Target, a lipocalin-like domain-containing protein from Sphingomonadales: MSGEGGYDLTGEWSGIYSYPRLFPPNMFEASIRDSGGIITGVIRQPGEVFEPTGTHHHAVIEGSRVGSLVRWVKMYDDLSRATPHYEGTIQPDGNEIEGTWHIPNDWSGTFLMIRRGQEEAGETRKVSEEIGAR

Starting design, a 64-residue minibinder: MNMTREQAKELLKAVAAEERDRLGADTDDDGIEVLAEETADKVMAGEITTPEDAVHFIRDSLLQ

Predicted complex (target, then binder):
Amino acid sequence: MSGEGGYDLTGEWSGIYSYPRLFPPNMFEASIRDSGGIITGVIRQPGEVFEPTGTHHHAVIEGSRVGSLVRWVKMYDDLSRATPHYEGTIQPDGNEIEGTWHIPNDWSGTFLMIRRGQEEAGETRKVSEEIGAR
Amino acid sequence: MNMTREQAKELLKAVAAEERDRLGADTDDDGIEVLAEETADKVMAGEITTPEDAVHFIRDSLLQ
């Protein structure tokens, strides 16, 4: 009953998610465990645009991976925040995930994650440029 | 990065105008400015801390 093999998301990831409307995107770091397609992990991220510099938030994720498709829910430690549902696709090299997030009642956006430590031997572009993955 | 009150107001004014258009609400531009000021006050007071809460407050205000 394990999830499909071939990919293993276990590891450390850097990501960015974008809001609809005019809000700026936010970055996050994730530590993910992928046990045969059962996904768990923790998220760290800075505060939102309206919060003081130095604010940080934490969340946990729980979900699944089937082949190249992943889904998880993100549950902030601050229970007053909404619970986004993430759906994404693992890129063929296994080191990038891109997709969408949504909160029930039609608030949605996009996200991109890149595995840390899989950078080219040179320099890493800022995660805030979602299409700079080459 | 934190925002000043003026930066928050300008962002929230743009958000409120966009939400008005999406909802087809009747609020005129003066009303949008007042709503943006009110929303910015709540942001500075720490009553609104997330983008989603700001949009919810704005939408509720536009719909009555």

The target site combines hydrophobic loop residues (Y19, L22, F23, V49 and F50) with W107 on a strand. Charged side chains, including R21, E48, E51, R81 and D106, lie around them. The binder approaches mainly with its N-terminus, its first and third helices, and the loop before the third.

All structures here are computer models, and the effects on binding are predictions from those models, not measurements. Each variant is built on, and compared with, the best design so far, called the incumbent.

## Variant 1

T49H is predicted to be harmless, with no real change either way. The binder's loop threonine rests against target E51, whereas histidine only grazes E48, F50 and E51. Binder E52 gains contact with target W107, but there is no net benefit, and the incumbent stays.

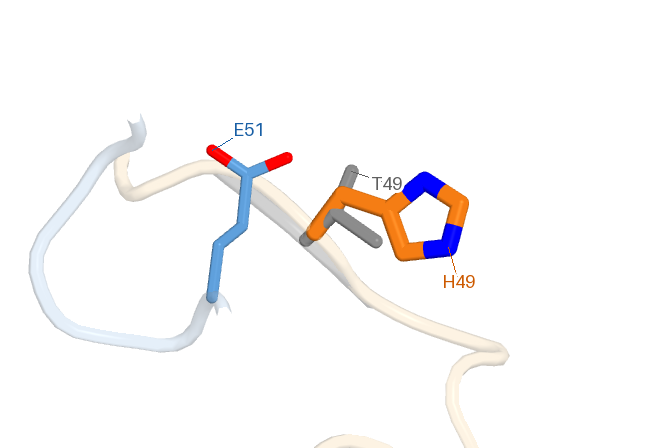
T49H near target E51, with the old side chain in gray, the new one in orange and the target in blue. Throughout, dashed lines are the polar contacts of just the one model drawn; only those that persist from model to model count as bonds in the text.

## Variant 2

With A8L, E18N and T50K, the design is expected to be a weaker binder. Originally A8 skims target F50, while E18 and T50 touch target R21 and R81. A lysine beside R81 might be repelled, but the variant cannot be placed reliably and no edit is isolated.

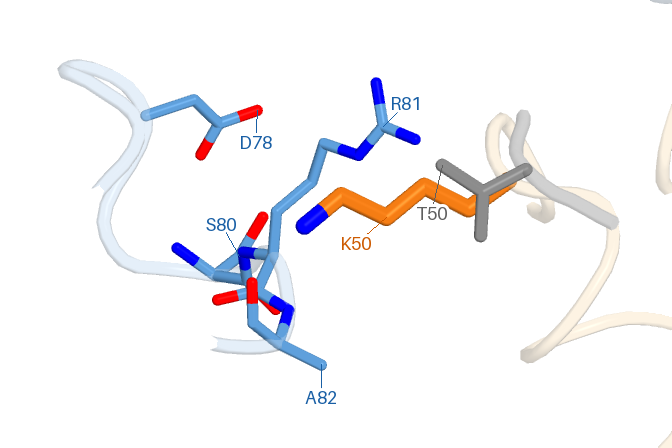
T50K laid onto the earlier pose, near target D78, S80, R81 and A82.

## Variant 3

P51T is predicted to be harmful. Binder P51, at the start of helix 3, nestles against target Y19, F23 and E48. Threonine leaves the binding mode uncertain, perhaps because it replaces a rigid ring suited to aromatic neighbors with a polar, branched side chain.

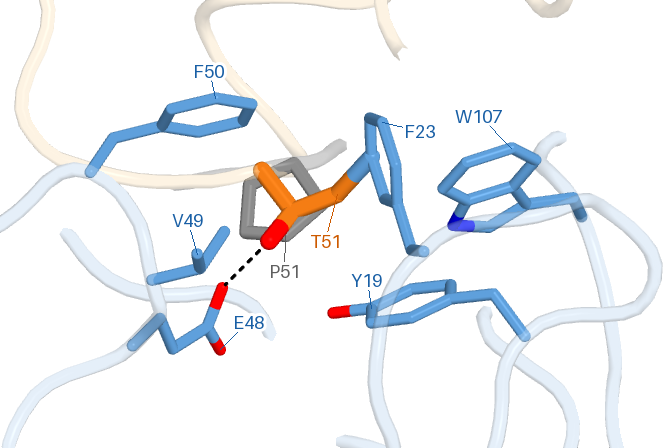
P51T among target Y19, F23, E48, V49, F50 and W107.

## Variant 4

P51I also gives what is expected to be a weaker binder, again without a dependable model of the complex. Isoleucine is nonpolar, so hydrophobicity alone seems insufficient beside target Y19 and F23.

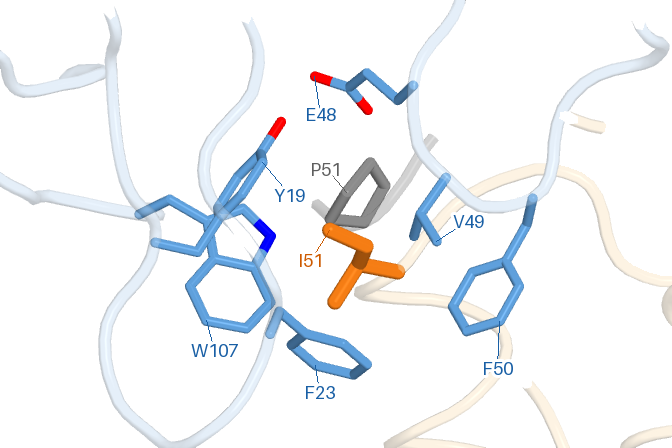
P51I with target Y19, F23, E48, V49, F50 and W107.

## Variant 5

The prediction for P51A is harmful too, and its placement is unresolved. Alanine is small, so crowding cannot explain all the losses here. Proline's shape and its restraint on the backbone are the likelier requirements, and it stays.

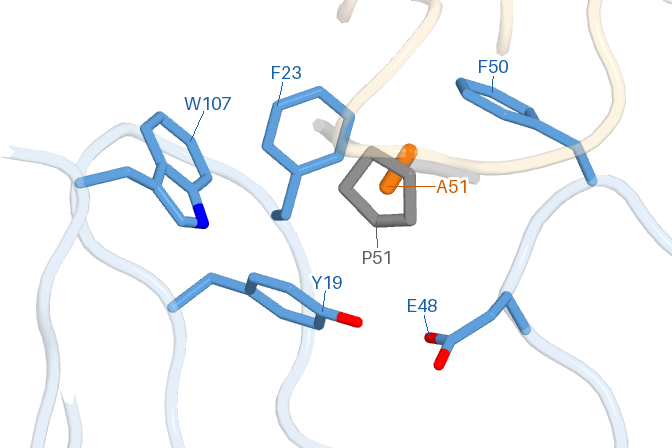
P51A superimposed on the earlier pose, with target Y19, F23, E48, F50 and W107.

## Variant 6

M1S is predicted to be helpful and becomes the incumbent. Both methionine and serine make only glancing contact around target V49 and E51. The clearer changes lie elsewhere: binder P51 reaches target W107 and binder H56 hydrogen-bonds to target D106, while binder N2 loses its packing against target P52. The smaller terminus may let the binder settle differently.

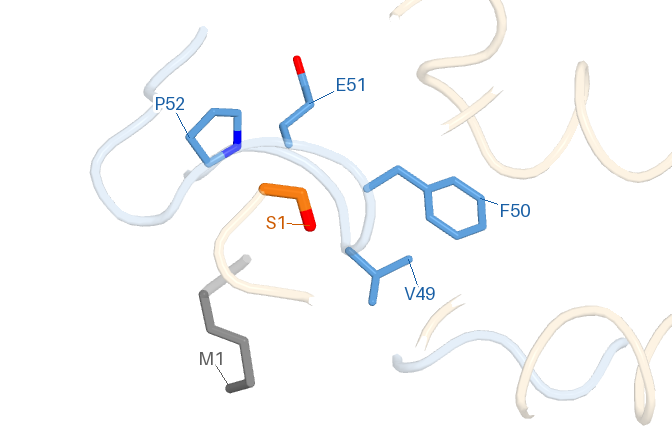
M1S near target V49, F50, E51 and P52, with the old binder laid onto the new pose.

## Variant 7

V55L is expected to make a much weaker binder. In helix 3, valine fits against target F23 and W107; with leucine, no trustworthy arrangement emerges. The longer side chain may be hard to accommodate with the incumbent's other residues as they are.

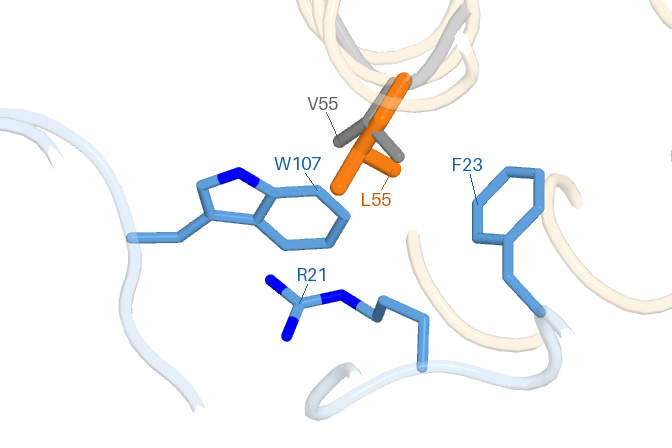
V55L placed on the earlier pose, beside target R21, F23 and W107.

## Variant 8

Together, L11S, R22W and E52Q are predicted to be very harmful. Binder L11 covers target L22, F23 and F50, which serine could hardly do. The other edits remove a like-charge pairing of binder R22 with target R21 and a salt bridge from binder E52 to target R81. The new contacts are uncertain, and the blame cannot be divided.

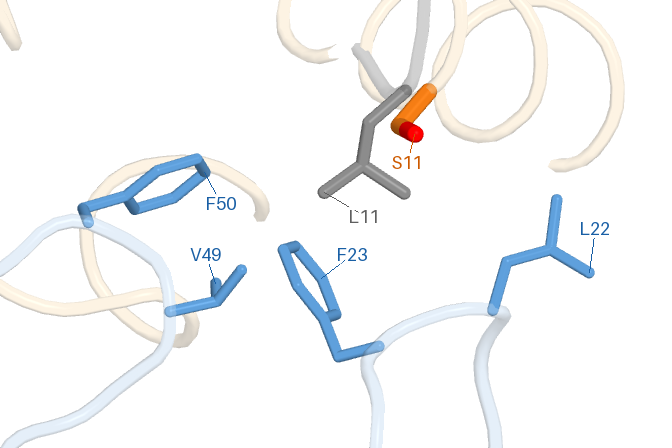
L11S overlaid on the earlier pose, with target L22, F23, V49 and F50.

## Variant 9

A far weaker binder is expected from L12E, E19S and P51I, and its position on the target is unclear. The edits put a charge where leucine meets target F50, remove a salt bridge to target R21 and repeat a proline replacement already unfavorable alone. Any of these could contribute.

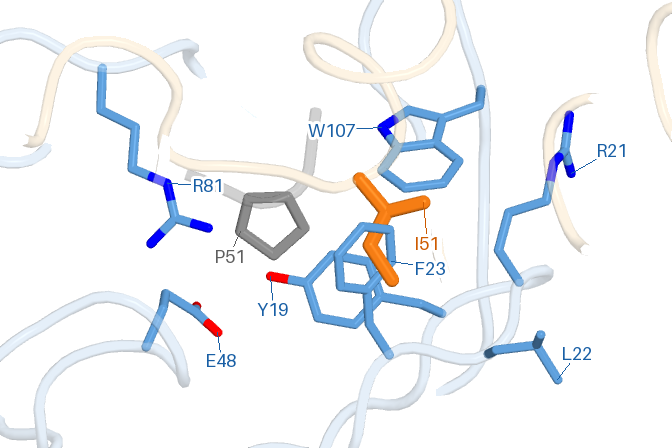
P51I on the earlier pose, with target residues including Y19, F23, E48 and W107.

## Variant 10

L12M, E19D and E52I are predicted to be strongly harmful as a set. The first two are conservative, though they alter the side chains meeting target F50 and R21. Isoleucine cannot reproduce binder E52's salt bridge to target R81. Without a credible model of the complex, the cause remains open.

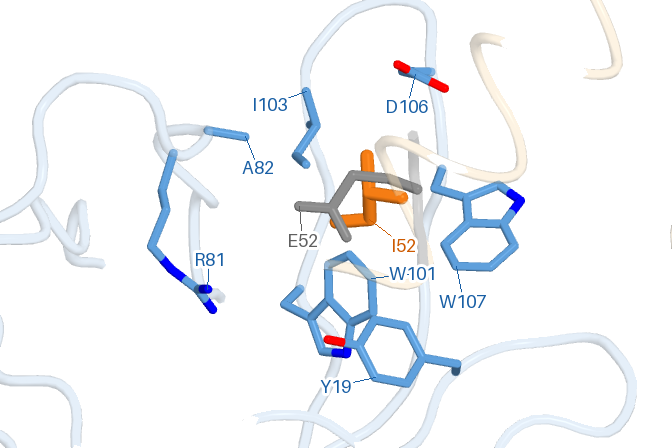
E52I near target R81, I103, D106 and W107.

## Variant 11

On its own, E18Q is predicted to be harmful. The binder's glutamate only brushes target R21 and L22, while glutamine lies more closely against L22. Elsewhere, binder E52 loses its salt bridge to target R81. That may matter, but the local contacts do not explain the decline.

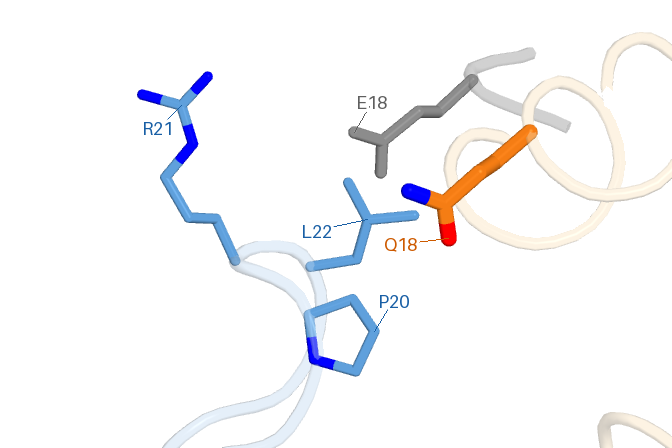
E18Q beside target P20, R21 and L22.

## Variant 12

P51K is expected to yield a much weaker binder, with no well-defined placement. By now proline touches target W107 as well as Y19, F23 and E48. Lysine gives up the ring and would bring a charge into largely aromatic surroundings, a plausible further cost.

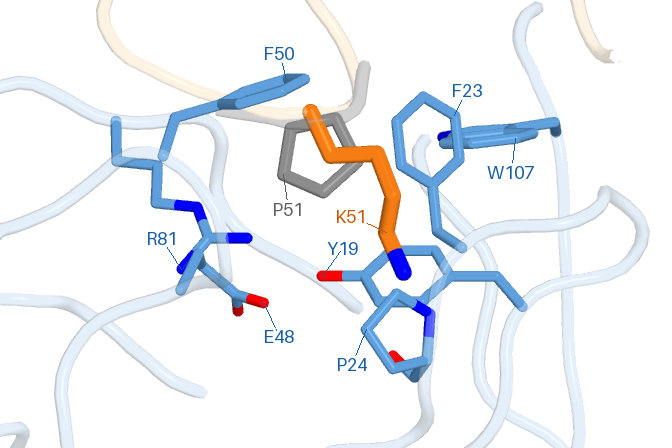
P51K laid onto the earlier pose, with target residues including Y19, F23, E48 and W107.

## Variant 13

Trimming helix 1 with V15A is predicted to be harmful. Valine contacts both L22 and F23 of the target, but alanine keeps only F23. The missing methyl groups probably leave this hydrophobic patch less well covered, so valine is retained.

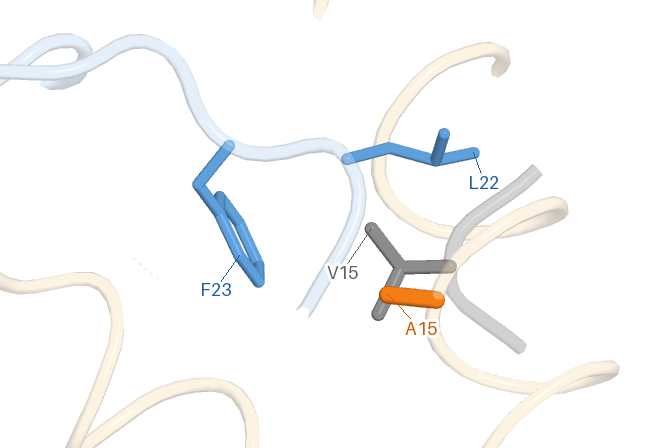
V15A against target L22 and F23.

## Variant 14

E18Q, E52S and V55L together are expected to make a stronger binder, and all three enter the incumbent. Q18 hydrogen-bonds to target R21, which E18 scarcely reached. S52 trades the salt bridge with target R81 for a hydrogen bond to target D106. L55 lies against target D106 and W107, where valine met F23 and W107.

Other contacts shift too. Binder V15 reaches target W107, the backbone of binder P51 hydrogen-bonds to W107, and binder R59 bonds to the backbone of target N105. Binder T50 leaves target R81.

E18Q and V55L were each unfavorable alone, so context matters. The small serine may let helix 3 reseat and accommodate leucine, but E52S is never tested separately.

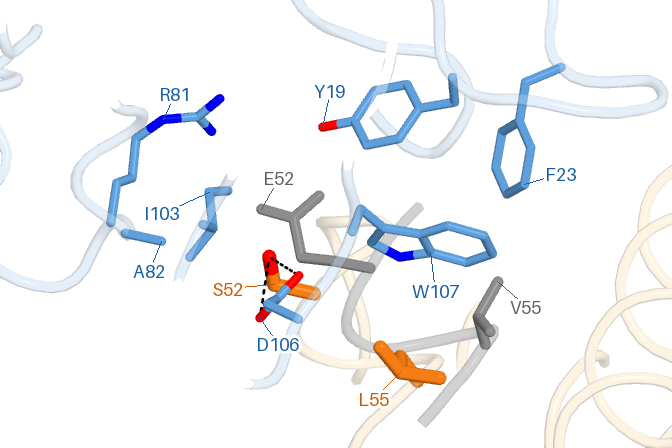
E52S and V55L, with target residues including F23, R81, D106 and W107.

## Variant 15

M3L is predicted to be helpful and is carried forward. Leucine meets the same target residues as methionine, V49 and F50, so the contacts alone do not explain the gain. Its branched, less flexible side chain may suit that nonpolar surface better.

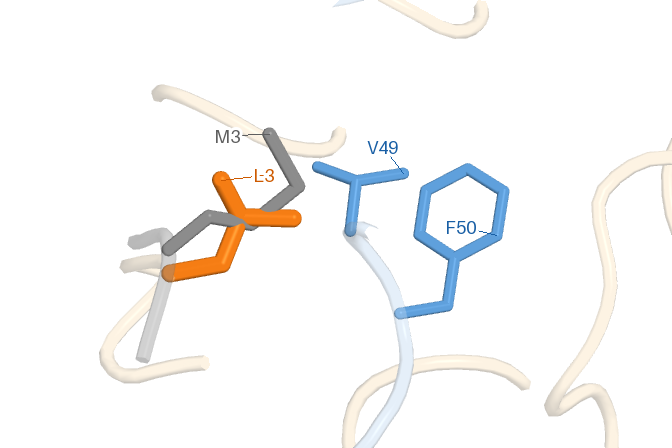
M3L against target V49 and F50.

## Variant 16

With L55M, a far weaker binder is expected. Methionine keeps target W107 but exchanges D106 for R21 and F23. Helix 1 also rearranges: binder L11 and A14 lose target L22, and V15 loses W107. Binder Q18 gains target L22 and E19 forms a salt bridge with target R21, but binder R22 also approaches that positive charge. The edit seems to unsettle packing well beyond its own position.

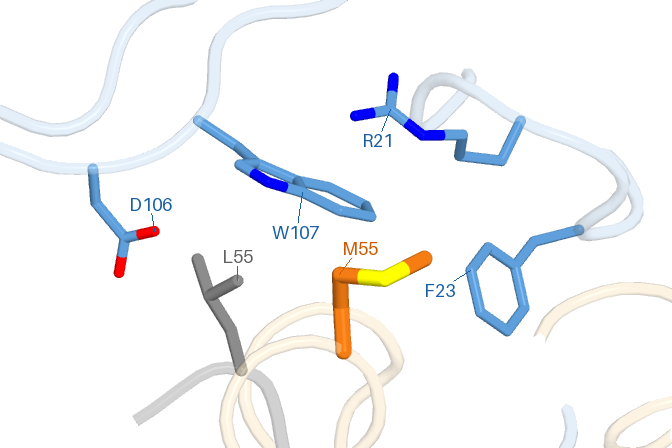
L55M among target R21, F23, D106 and W107.

## Variant 17

The combination of T49K, P51A and R59K is predicted to be very harmful, and its binding mode is unresolved. Binder T49 has little contact to lose, but P51 sits among the target's aromatic rings and R59 bonds to the backbone of target N105. P51A is a likely contributor, given its earlier result, though the lysines may add to the loss.

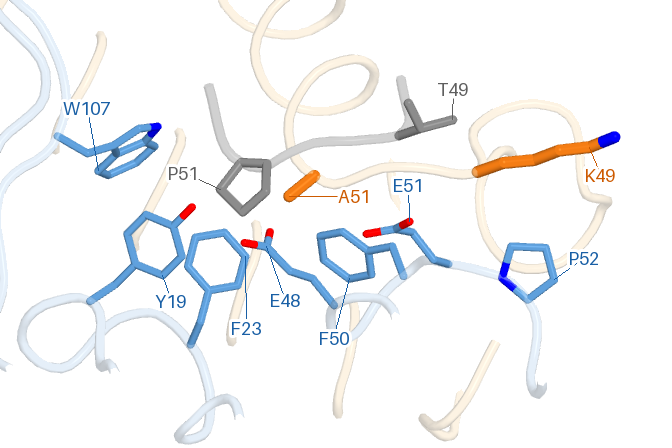
P51A and T49K, with target residues including Y19, F23, F50, E51 and W107.

## Variant 18

S1L, A14M and T49R are expected to produce a much weaker binder. S1 hydrogen-bonds to the backbone of target V49 and E51; leucine instead leans on target F50 and E51 without those bonds. M14 touches target L22 as alanine did, and R49 remains peripheral. The lost terminal bonds are a plausible cause, but not an isolated one.

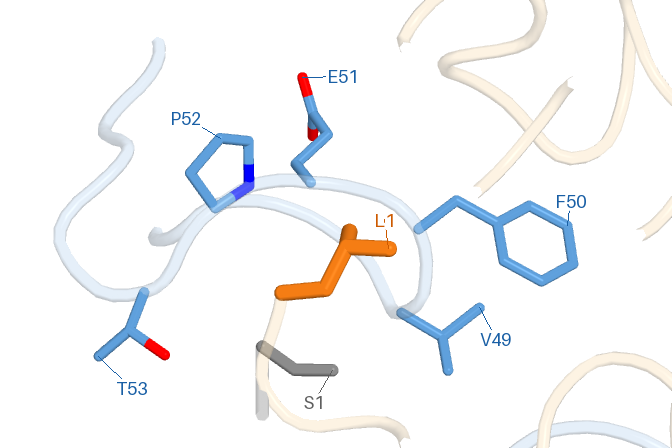
S1L beside target V49, F50, E51, P52 and T53.

## Variant 19

Making I48L, T49A and L55K at once is predicted to be strongly harmful. Both loop positions stay marginal to the interface. K55 keeps target W107 but loses D106, despite their opposite charges. Binder A14 loses target L22, while S1 gains a backbone bond to target P52. Lysine may be a poor substitute for leucine here, although the edits cannot be separated.

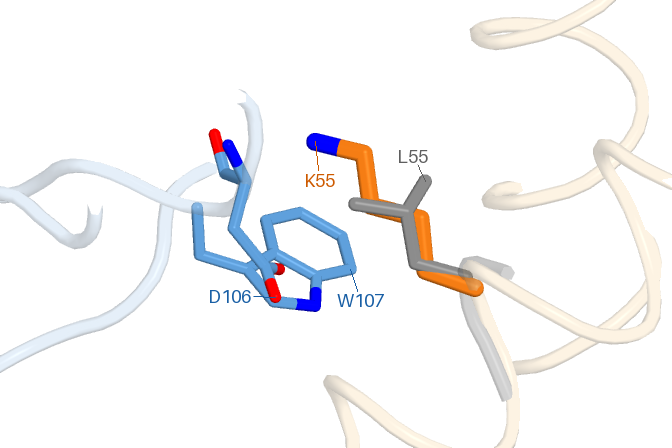
L55K near target D106 and W107.

## What the target wants

The best design carries M1S, M3L, E18Q, E52S and V55L. It is expected to be a far stronger binder than the start, and its interface is modelled with confidence.

Its sequence: SNLTREQAKELLKAVAAQERDRLGADTDDDGIEVLAEETADKVMAGEITTPSDALHFIRDSLLQ

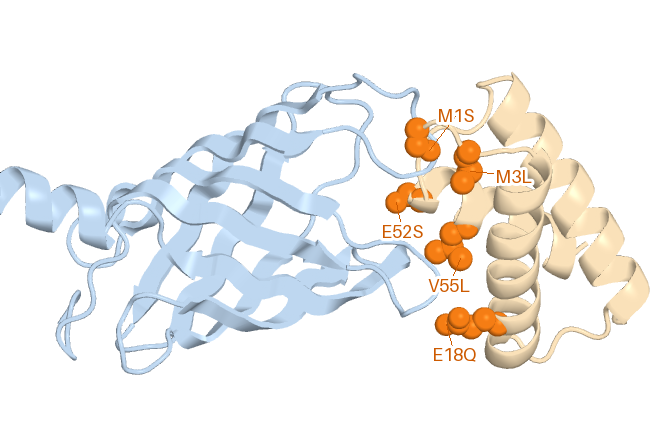
The final complex, with the target in pale blue, the binder in pale orange and side chains that differ from the start as orange spheres.

The predictions favor nonpolar cover for the target's L22, F23, V49, F50 and W107. Binder L3, L11, L12, A14, V15 and V43 supply much of it, with direct support for leucine over methionine at 3 and valine over alanine at 15. Proline at 51 sits among the aromatic rings and is preferred to every replacement tried.

Polar contacts border this core. A small serine at binder position 1 bonds to the target's V49 and E51 backbone, and N2 to target T53. Binder S52 and H56 engage target D106, and R59 reaches the backbone of N105. Leucine at 55 is favored against target W107 in the company of S52 and Q18, whereas valine does better with the original glutamates.

The predictions argue against replacing binder P51, shrinking V15 or putting methionine at 55. Less directly, they discourage polar or charged side chains at 11, 12 and 55, and a bulky residue at 1. The starting salt bridges to target R21 and R81 appear dispensable once the neighboring contacts change together.